Client: The target is a transporter from Marinilabiliaceae, possibly just one domain of it: MQQRMVLLMGMFFWMVTAQAQQLDAEVMLQEVNKARGQKCKCGHERQSAAPALVWDEKLERAAQRHADDMARKNFFSHTGSDKSTVSSRVDKEKFVWMLVGENLADGYKNEADVVAGWITSPGHCKNIMNPEFTHMGVAVSKDGRYWVQVFATPME

The starting nanobody is: EVQLVESGGGLVQPGGSLRLSCVGSGRIFSSLEVGWYRQAPGQEPEFLARIVGRDPTDYADSVKGRFTISRDLAKSTVYLQMDYLKPEDTAVYYCNAGTRGRFRKAWGQGTQVTVSS

Modelled complex:
């Protein structure tokens, strides 16, 4: 087999794996802020519209580590396999906070679907609609299965 | 809710020492994780040290060997002993407290430390 054919097969394999594992942060932020921008009910509790969140790369990295932990160790929990919590995962990224929160999801195929799923769950909906949060980061595990949404309000 | 008050800041020469105090209110203060942070103008806040119970658990690399966190449970006070102070240590110093793994922390109002000749 010629080296040219090996290179073409290698590039094809690389492109397929890269496409399968990408979260679109702009779409995710738009879907979440669309939900926050309208009053709604979380279960039976009314929620006012809340200000838009801004994306934060430190929160995204905290989310990514937990999403990949759940995929690698095949579990679904707010508690990491190392006993970490959302607060300790955010601390590790050196985000100094006064408030944090987390939503998890399993098995959604895109950003709009996972946000819709969270809104139908009262506890997750309350996190999304909480006006005290100002920042967000979201990740999906490399296998595309586990979604982690991290919220925070900086100390400042 | 826990309320925190920092004190002990001031003006000090390079090479000098200060001891900061973080006084906490409420019965649960002795069980809370307490941390010290600082923020210089135009900078993000920086973690310095953490204590759980009487056990210091973490120090930032920037202050290891110079700063010591400790706790007096009877006085409901956490201290930050700062030795060999440098001009780059100039900042507002804050303490915080919270239950490990909880979603919200209480913060004090801060105390100014200025290291200048």
């Amino acid at each position: 087999m010629q080296q040219r054919m090996v290179l073409l097969m290698g590039m094809f394999f690389w492109m397929v794996t890269a496409q399968a594992q990408q979260l679109d942060a702009e779409v995710m932020l738009q879907e979440v802020n669309k939900a926050r921008g309208q009053k709604c009910k979380c279960g039976h509790e009314r929620q006012s519209a809340a200000p838009a969140l801004v994306w934060d790369e430190k929160l995204e990295r905290a989310a990514q580590r937990h999403a990949d932990d759940m995929a690698r160790k095949n579990f679904f929990s707010h508690t990491g396999s190392d006993k970490s919590t959302v607060s300790s995962r955010v601390d590790k990224e050196k985000f100094v906070w006064m408030l944090v929160g987390e939503n998890l999801a399993d098995g959604y195929k895109n950003e709009a679907d996972v946000v819709a799923g969270w809104i139908t769950s009262p506890g997750h909906c309350k996190n999304i609609m909480n006006p005290e949060f100002t920042h967000m980061g979201v990740a999906v595990s490399k296998d595309g299965r586990y979604w982690v949404q991290v919220f925070a309000t900086p100390m400042e | 809710e826990v309320q925190l008050v920092e004190s002990g800041g001031g003006l000090v020469q390079p090479g000098g020492s200060l001891r900061l105090s973080c006084v906490g209110s409420g019965r649960i203060f002795s069980s809370l994780e307490v941390g010290w942070y600082r923020q210089a103008p135009g900078q993000e806040p920086e973690f310095l040290a953490r204590i759980v119970g009487r056990d210091p658990t973490d120090y930032a690399d920037s202050v290891k060997g110079r700063f010591t966190i400790s706790r007096d449970l009877a006085k409901s006070t956490v201290y930050l002993q700062m030795d060999y102070l440098k001009p780059e240590d100039t900042a507002v110093y804050y303490c915080n407290a919270g239950t490990r793994g909880r979603f919200r922390k209480a913060w004090g109002q801060g105390t100014q430390v200025t290291v200048s000749s």

Where do they meet?

Consultant: The site centres on target residues 96 to 100, running from a loop into a strand, with K58, V86, S87, D91, E132 and M155 nearby. The binder's CDR3 forms backbone hydrogen bonds with target M98 and V100. Its framework residues Y37, P45, Y94 and W107 cover target V96 and M155, and its E44 pairs with target K58. Numbering is sequential along each chain. All structures and outcomes here come from computational predictions, not measurements.

Client: What does the first mutant, G101E, R102V, R104Y and K105M, do?

Consultant: In the binder, G101 has no steady contact, and R102 grazes target S87, W97 and V100. R104 rests on target L99 and forms a salt bridge with E132, while K105 lies against target W97 and bonds to M98 through the backbone. Predicted affinity decreases sharply, and no reliable pose emerges. Stripping three positive charges beside an acidic site may be responsible, but the substitutions cannot be separated.

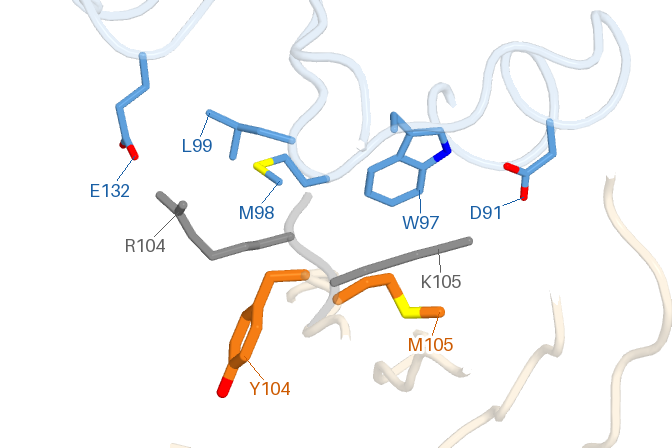
R104Y and K105M laid onto the earlier pose near target D91, W97, M98, L99 and E132, with old side chains gray, new ones orange and target residues blue. In every panel, a dashed line is a polar contact in that particular model; a bond that most other predictions lack is treated as absent in the text.

Client: What about S30N, G98D and K105R?

Consultant: Binder S30 and G98 have no steady contact, and K105 sits on target W97. Computed binding goes up, making this the current lead. R105 keeps the old contacts, packs against target M98 and adds a salt bridge to D91. D98 brushes target W97, and N30 makes no steady contact. Arginine's longer reach plausibly explains the gain, though it is not isolated here.

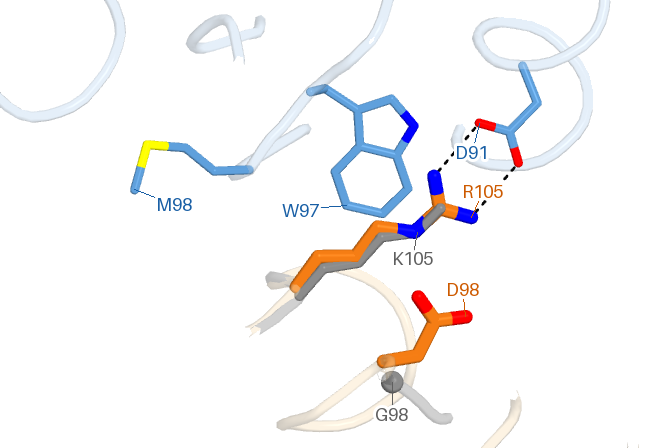
K105R and G98D with target D91, W97 and M98.

Client: And D58K?

Consultant: Binder D58, in CDR2, has no steady target contact. Predicted affinity is essentially unchanged, so the lead stays. The lysine finds no partner either, which probably explains why reversing the charge matters little.

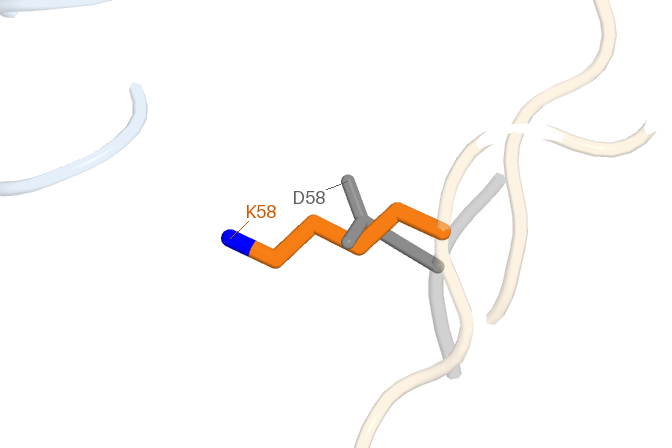
D58K, with no target residue close enough to draw.

Client: How about D98N, R104H and R105Q?

Consultant: Binder D98 skims target W97, while R104 and R105 pair with target E132 and D91. This mutant underperforms badly in silico, with no dependable pose. Neither mostly neutral histidine nor glutamine is a good salt-bridge partner, a likely cause.

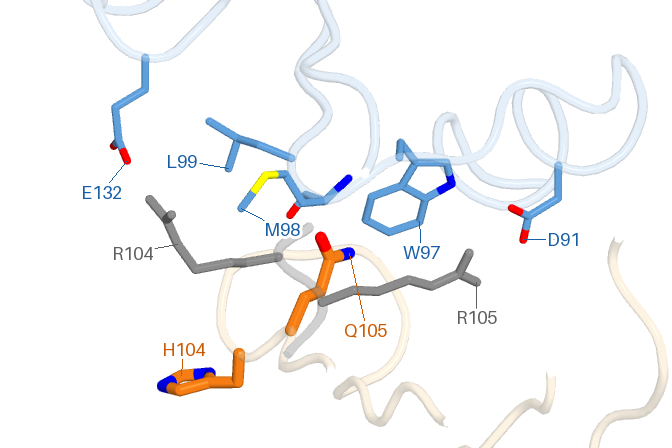
R105Q and R104H laid onto the earlier pose by target D91, W97, M98, L99 and E132.

Client: What happens with D98R, R102G, R104Y and R105K?

Consultant: The old residues at 98 and 102 touch the target only lightly, while those at 104 and 105 make the salt bridges. Computed binding goes down steeply, and the placement is uncertain. Lysine at 105 is compatible with the starting pose, so suspicion falls more on tyrosine, which cannot replace the charge facing target E132. The other substitutions may contribute.

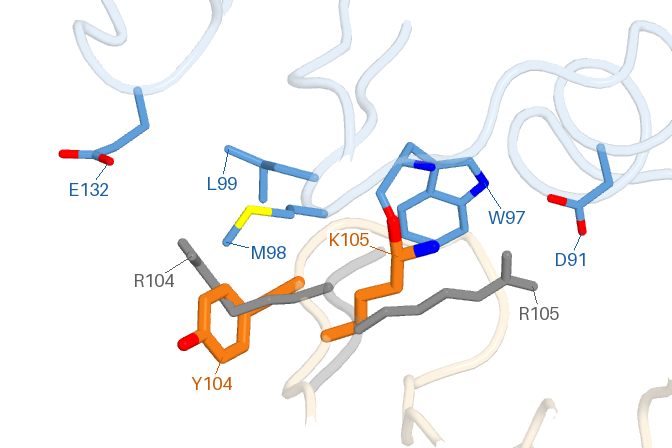
R105K and R104Y with target D91, W97, M98, L99 and E132.

Client: And R105D alone?

Consultant: Binder R105 bridges to target D91 and lies across W97 and M98. Predicted affinity decreases greatly, leaving no trustworthy pose. Aspartate is too short to cover that surface and would probably repel D91.

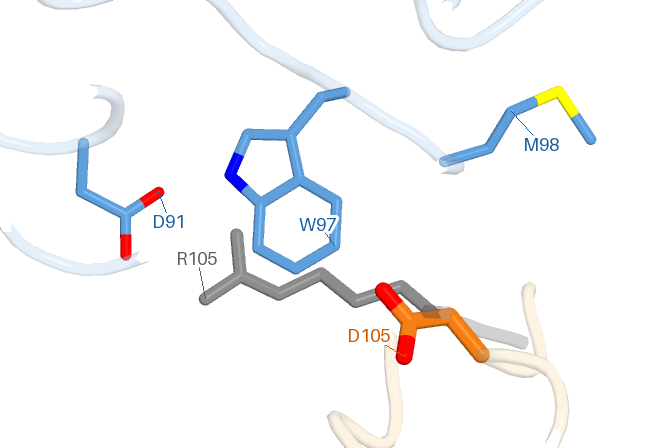
R105D laid onto the earlier pose by target D91, W97 and M98.

Client: What does R102G do by itself?

Consultant: Binder R102 only grazes target S87, W97 and V100. The mutant outperforms the lead in silico and replaces it. Glycine grazes the same residues, so contacts do not explain the gain. Perhaps the loop settles more easily with less bulk and a more flexible backbone.

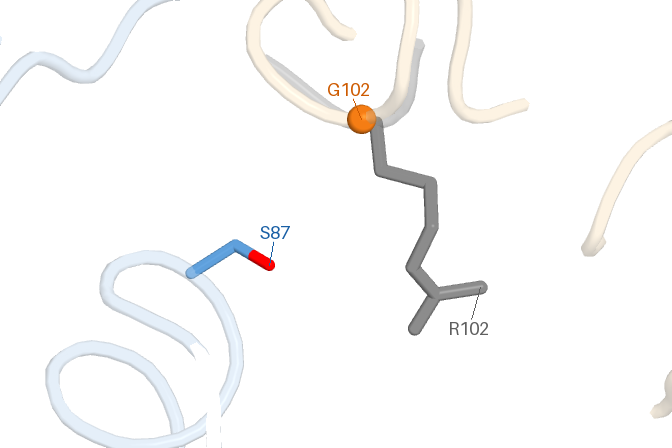
R102G beside target S87.

Client: What about F29L, D55G, R104Y and R105K?

Consultant: Binder F29 and D55 have no steady contact, and the two arginines engage target E132 and D91. Computed binding goes far down, without a credible pose. Every mutant so far carrying R104Y fares this way, suggesting that the arginine matters, although position 105 changes in each too.

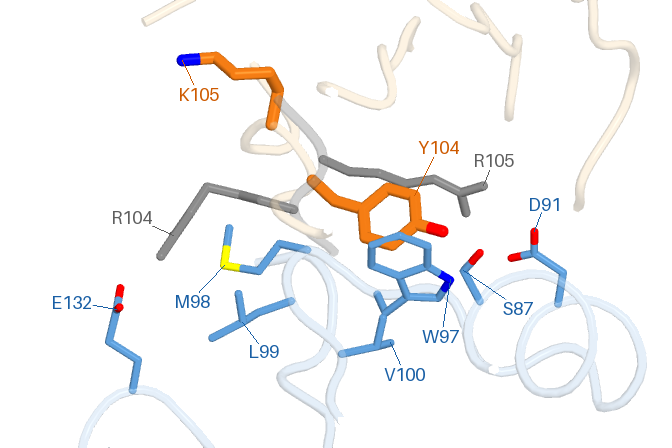
R104Y and R105K laid onto the earlier pose by target S87, D91, W97, M98, L99, V100 and E132.

Client: And F103W, R104N and R105N?

Consultant: Binder F103 leans on target V86 and shares a backbone hydrogen bond with V100, next to the salt-bridging arginines. There is a large decrease in predicted affinity, and the pose is unresolved. Short, neutral asparagines would forfeit both bridges, so little can be concluded about the tryptophan.

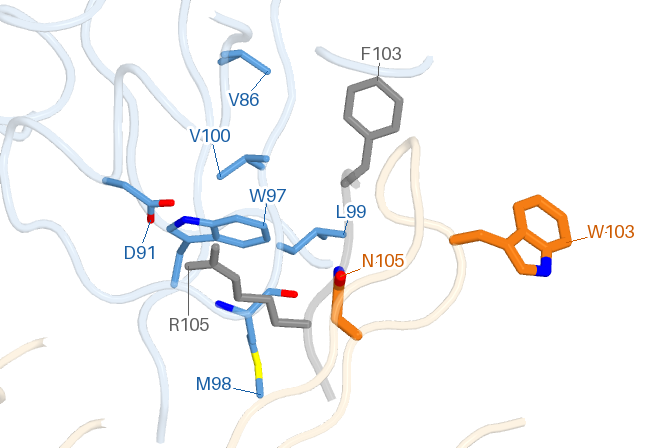
F103W and R105N laid onto the earlier pose by target V86, D91, W97, M98, L99 and V100.

Client: How does F103M fare?

Consultant: It replaces the ring resting on target V86. Computed binding holds level, and the lead is retained. Methionine touches target V86 and V100 and keeps the backbone bond, while binder G102 gains a backbone hydrogen bond to target S87. An aromatic ring appears unnecessary here.

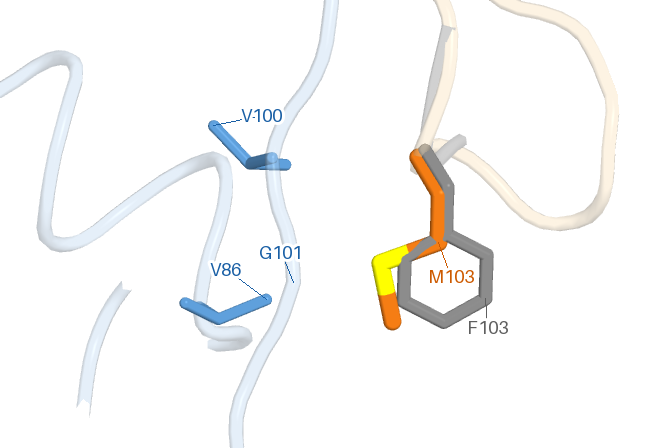
F103M with target V86, V100 and G101.

Client: And D98N alone?

Consultant: Binder D98 has only glancing contact with target W97. The mutant performs about like the lead in silico and is not kept. Asparagine makes the same light contact, so the negative charge seems dispensable.

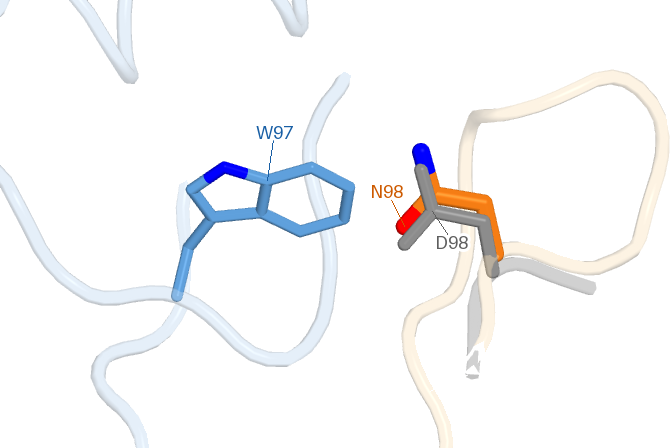
D98N beside target W97.

Client: What about R105M?

Consultant: Binder R105 both packs against target W97 and M98 and pairs with D91. Predicted affinity decreases heavily, and no convincing pose is found. Methionine offers a long nonpolar chain but no charge, suggesting that packing alone is insufficient.

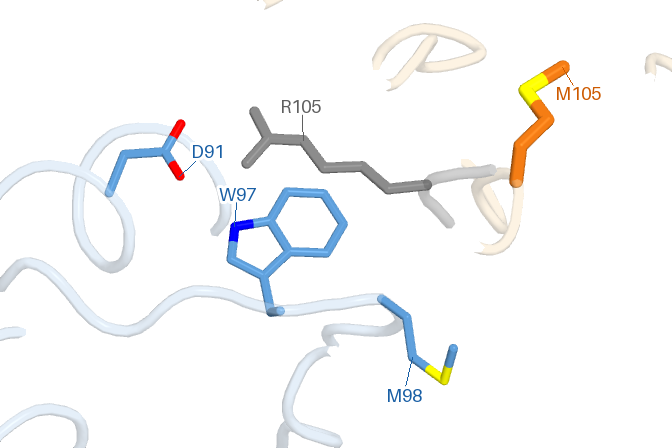
R105M laid onto the earlier pose by target D91, W97 and M98.

Client: What do G53D, P56S and F103T do?

Consultant: Binder G53 and P56 have no steady contact, and F103 meets target V86 and V100. Computed binding barely moves, so the lead stands. The new CDR2 residues remain unengaged. Threonine gives up target V86 but packs against V100 and keeps its backbone bond, and the link from binder G102 to target S87 appears again. The V86 contact therefore looks optional.

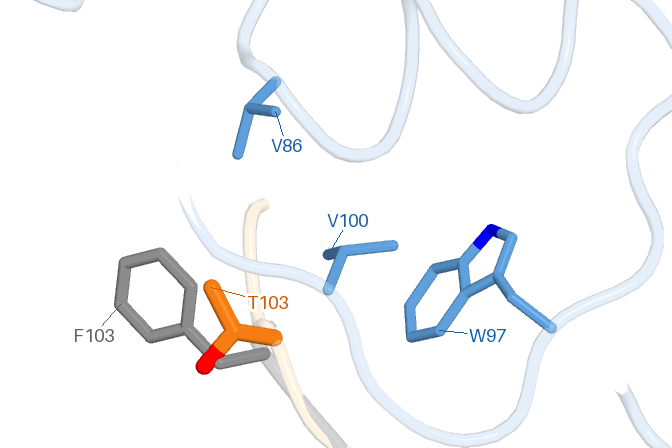
F103T with target V86, W97 and V100.

Client: How about G102R, F103S and R105F?

Consultant: Binder G102 skims the surface, F103 rests on target V86, and R105 pairs with target D91. In silico, this underperforms by a wide margin and has no reliable pose. It undoes the favorable glycine and removes the charge at 105, which could account for the loss without implicating serine.

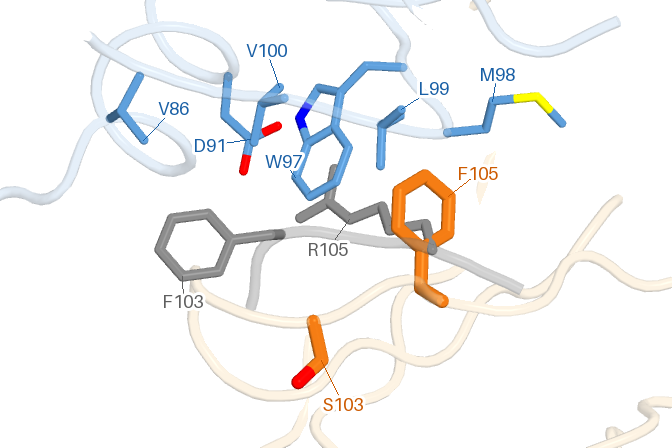
R105F and F103S laid onto the earlier pose by target V86, D91, W97, M98, L99 and V100.

Client: And I28S, E33P, D58K and F103I?

Consultant: Of these binder residues, only F103 steadily touches the target, at V86 and V100. Predicted affinity increases, and this becomes the current lead. Isoleucine packs against target V100 and keeps the backbone bond, while the other three stay out of contact. Binder G102 bonds to target S87, and a salt bridge from binder R50 to target D91 is lost. Branched isoleucine may suit strand pairing, but F103T's mutant makes similar contacts without improving. The CDR1 substitutions could act indirectly, so the cause remains open.

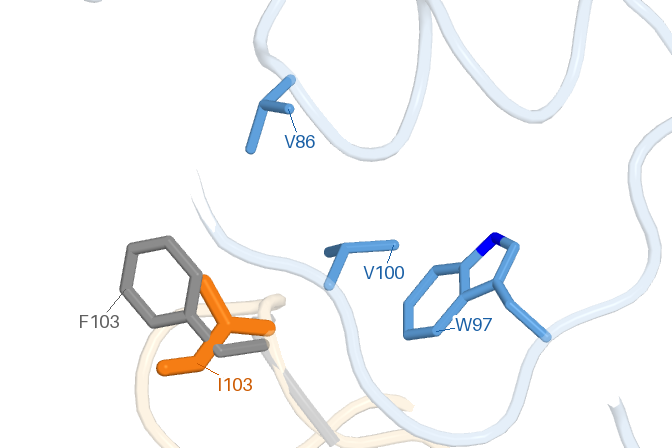
F103I with target V86, W97 and V100.

Client: What happens with D98E, I103F and R105Q?

Consultant: Binder D98 brushes target W97, I103 sits on V100, and R105 bridges to D91. Computed binding goes down substantially, so the lead stays. E98 has no steady contact, F103 regains target V86, and binder G102 loses its bond to S87. Q105 keeps target W97 and the backbone bond to M98, but loses the M98 packing and the salt bridge. That missing charge is the likeliest cause, given the other results at 105.

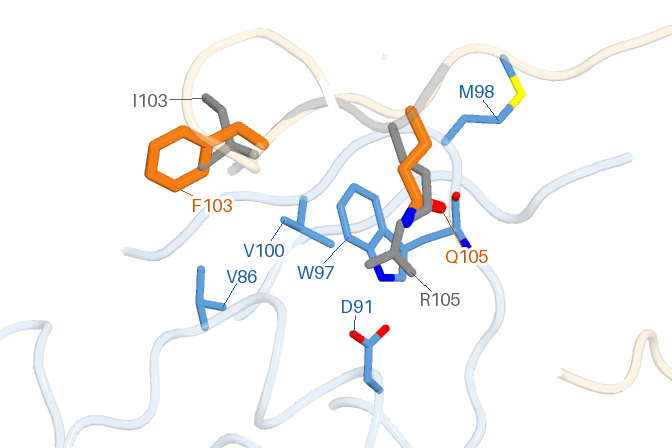
I103F and R105Q with target V86, D91, W97, M98 and V100.

Client: Which design is best overall?

Consultant: The one carrying I28S, S30N, E33P, D58K, G98D, R102G, F103I and K105R. It far outperforms the start in silico, with a confidently predicted interface. Its sequence is: EVQLVESGGGLVQPGGSLRLSCVGSGRSFNSLPVGWYRQAPGQEPEFLARIVGRDPTKYADSVKGRFTISRDLAKSTVYLQMDYLKPEDTAVYYCNADTRGGIRRAWGQGTQVTVSS

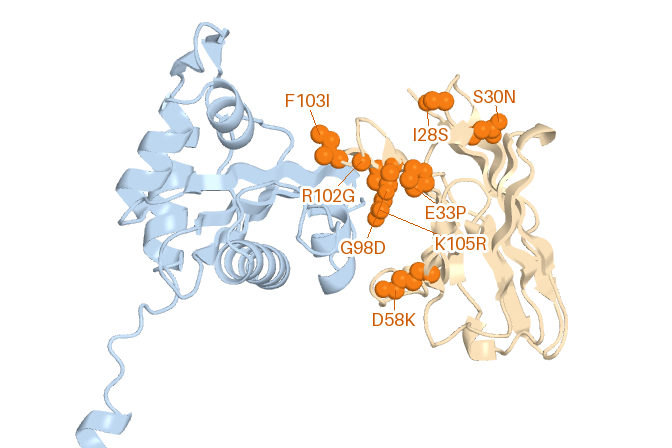
The final complex, with the target pale blue, the binder pale orange and side chains that differ from the start as orange spheres.

Client: So what does this target want from a binder?

Consultant: The predictions favor a CDR3 whose backbone pairs with target M98 and V100, supported by long, positive side chains. Arginine at binder 105 has the strongest evidence, covering target W97 and M98 while reaching D91. Arginine at 104, over target L99 and paired with E132, also looks important, though it is never changed alone.

Glycine is favored over arginine at binder 102. Position 103 tolerates several side chains, with isoleucine against target V100 in the best design. Binder Y37, P45, Y94 and W107 supply nonpolar cover for target V96 and M155, and E44 pairs with target K58, though none is varied. Above all, the predictions argue against neutral or acidic residues at 105, and more tentatively against giving up the charge at 104.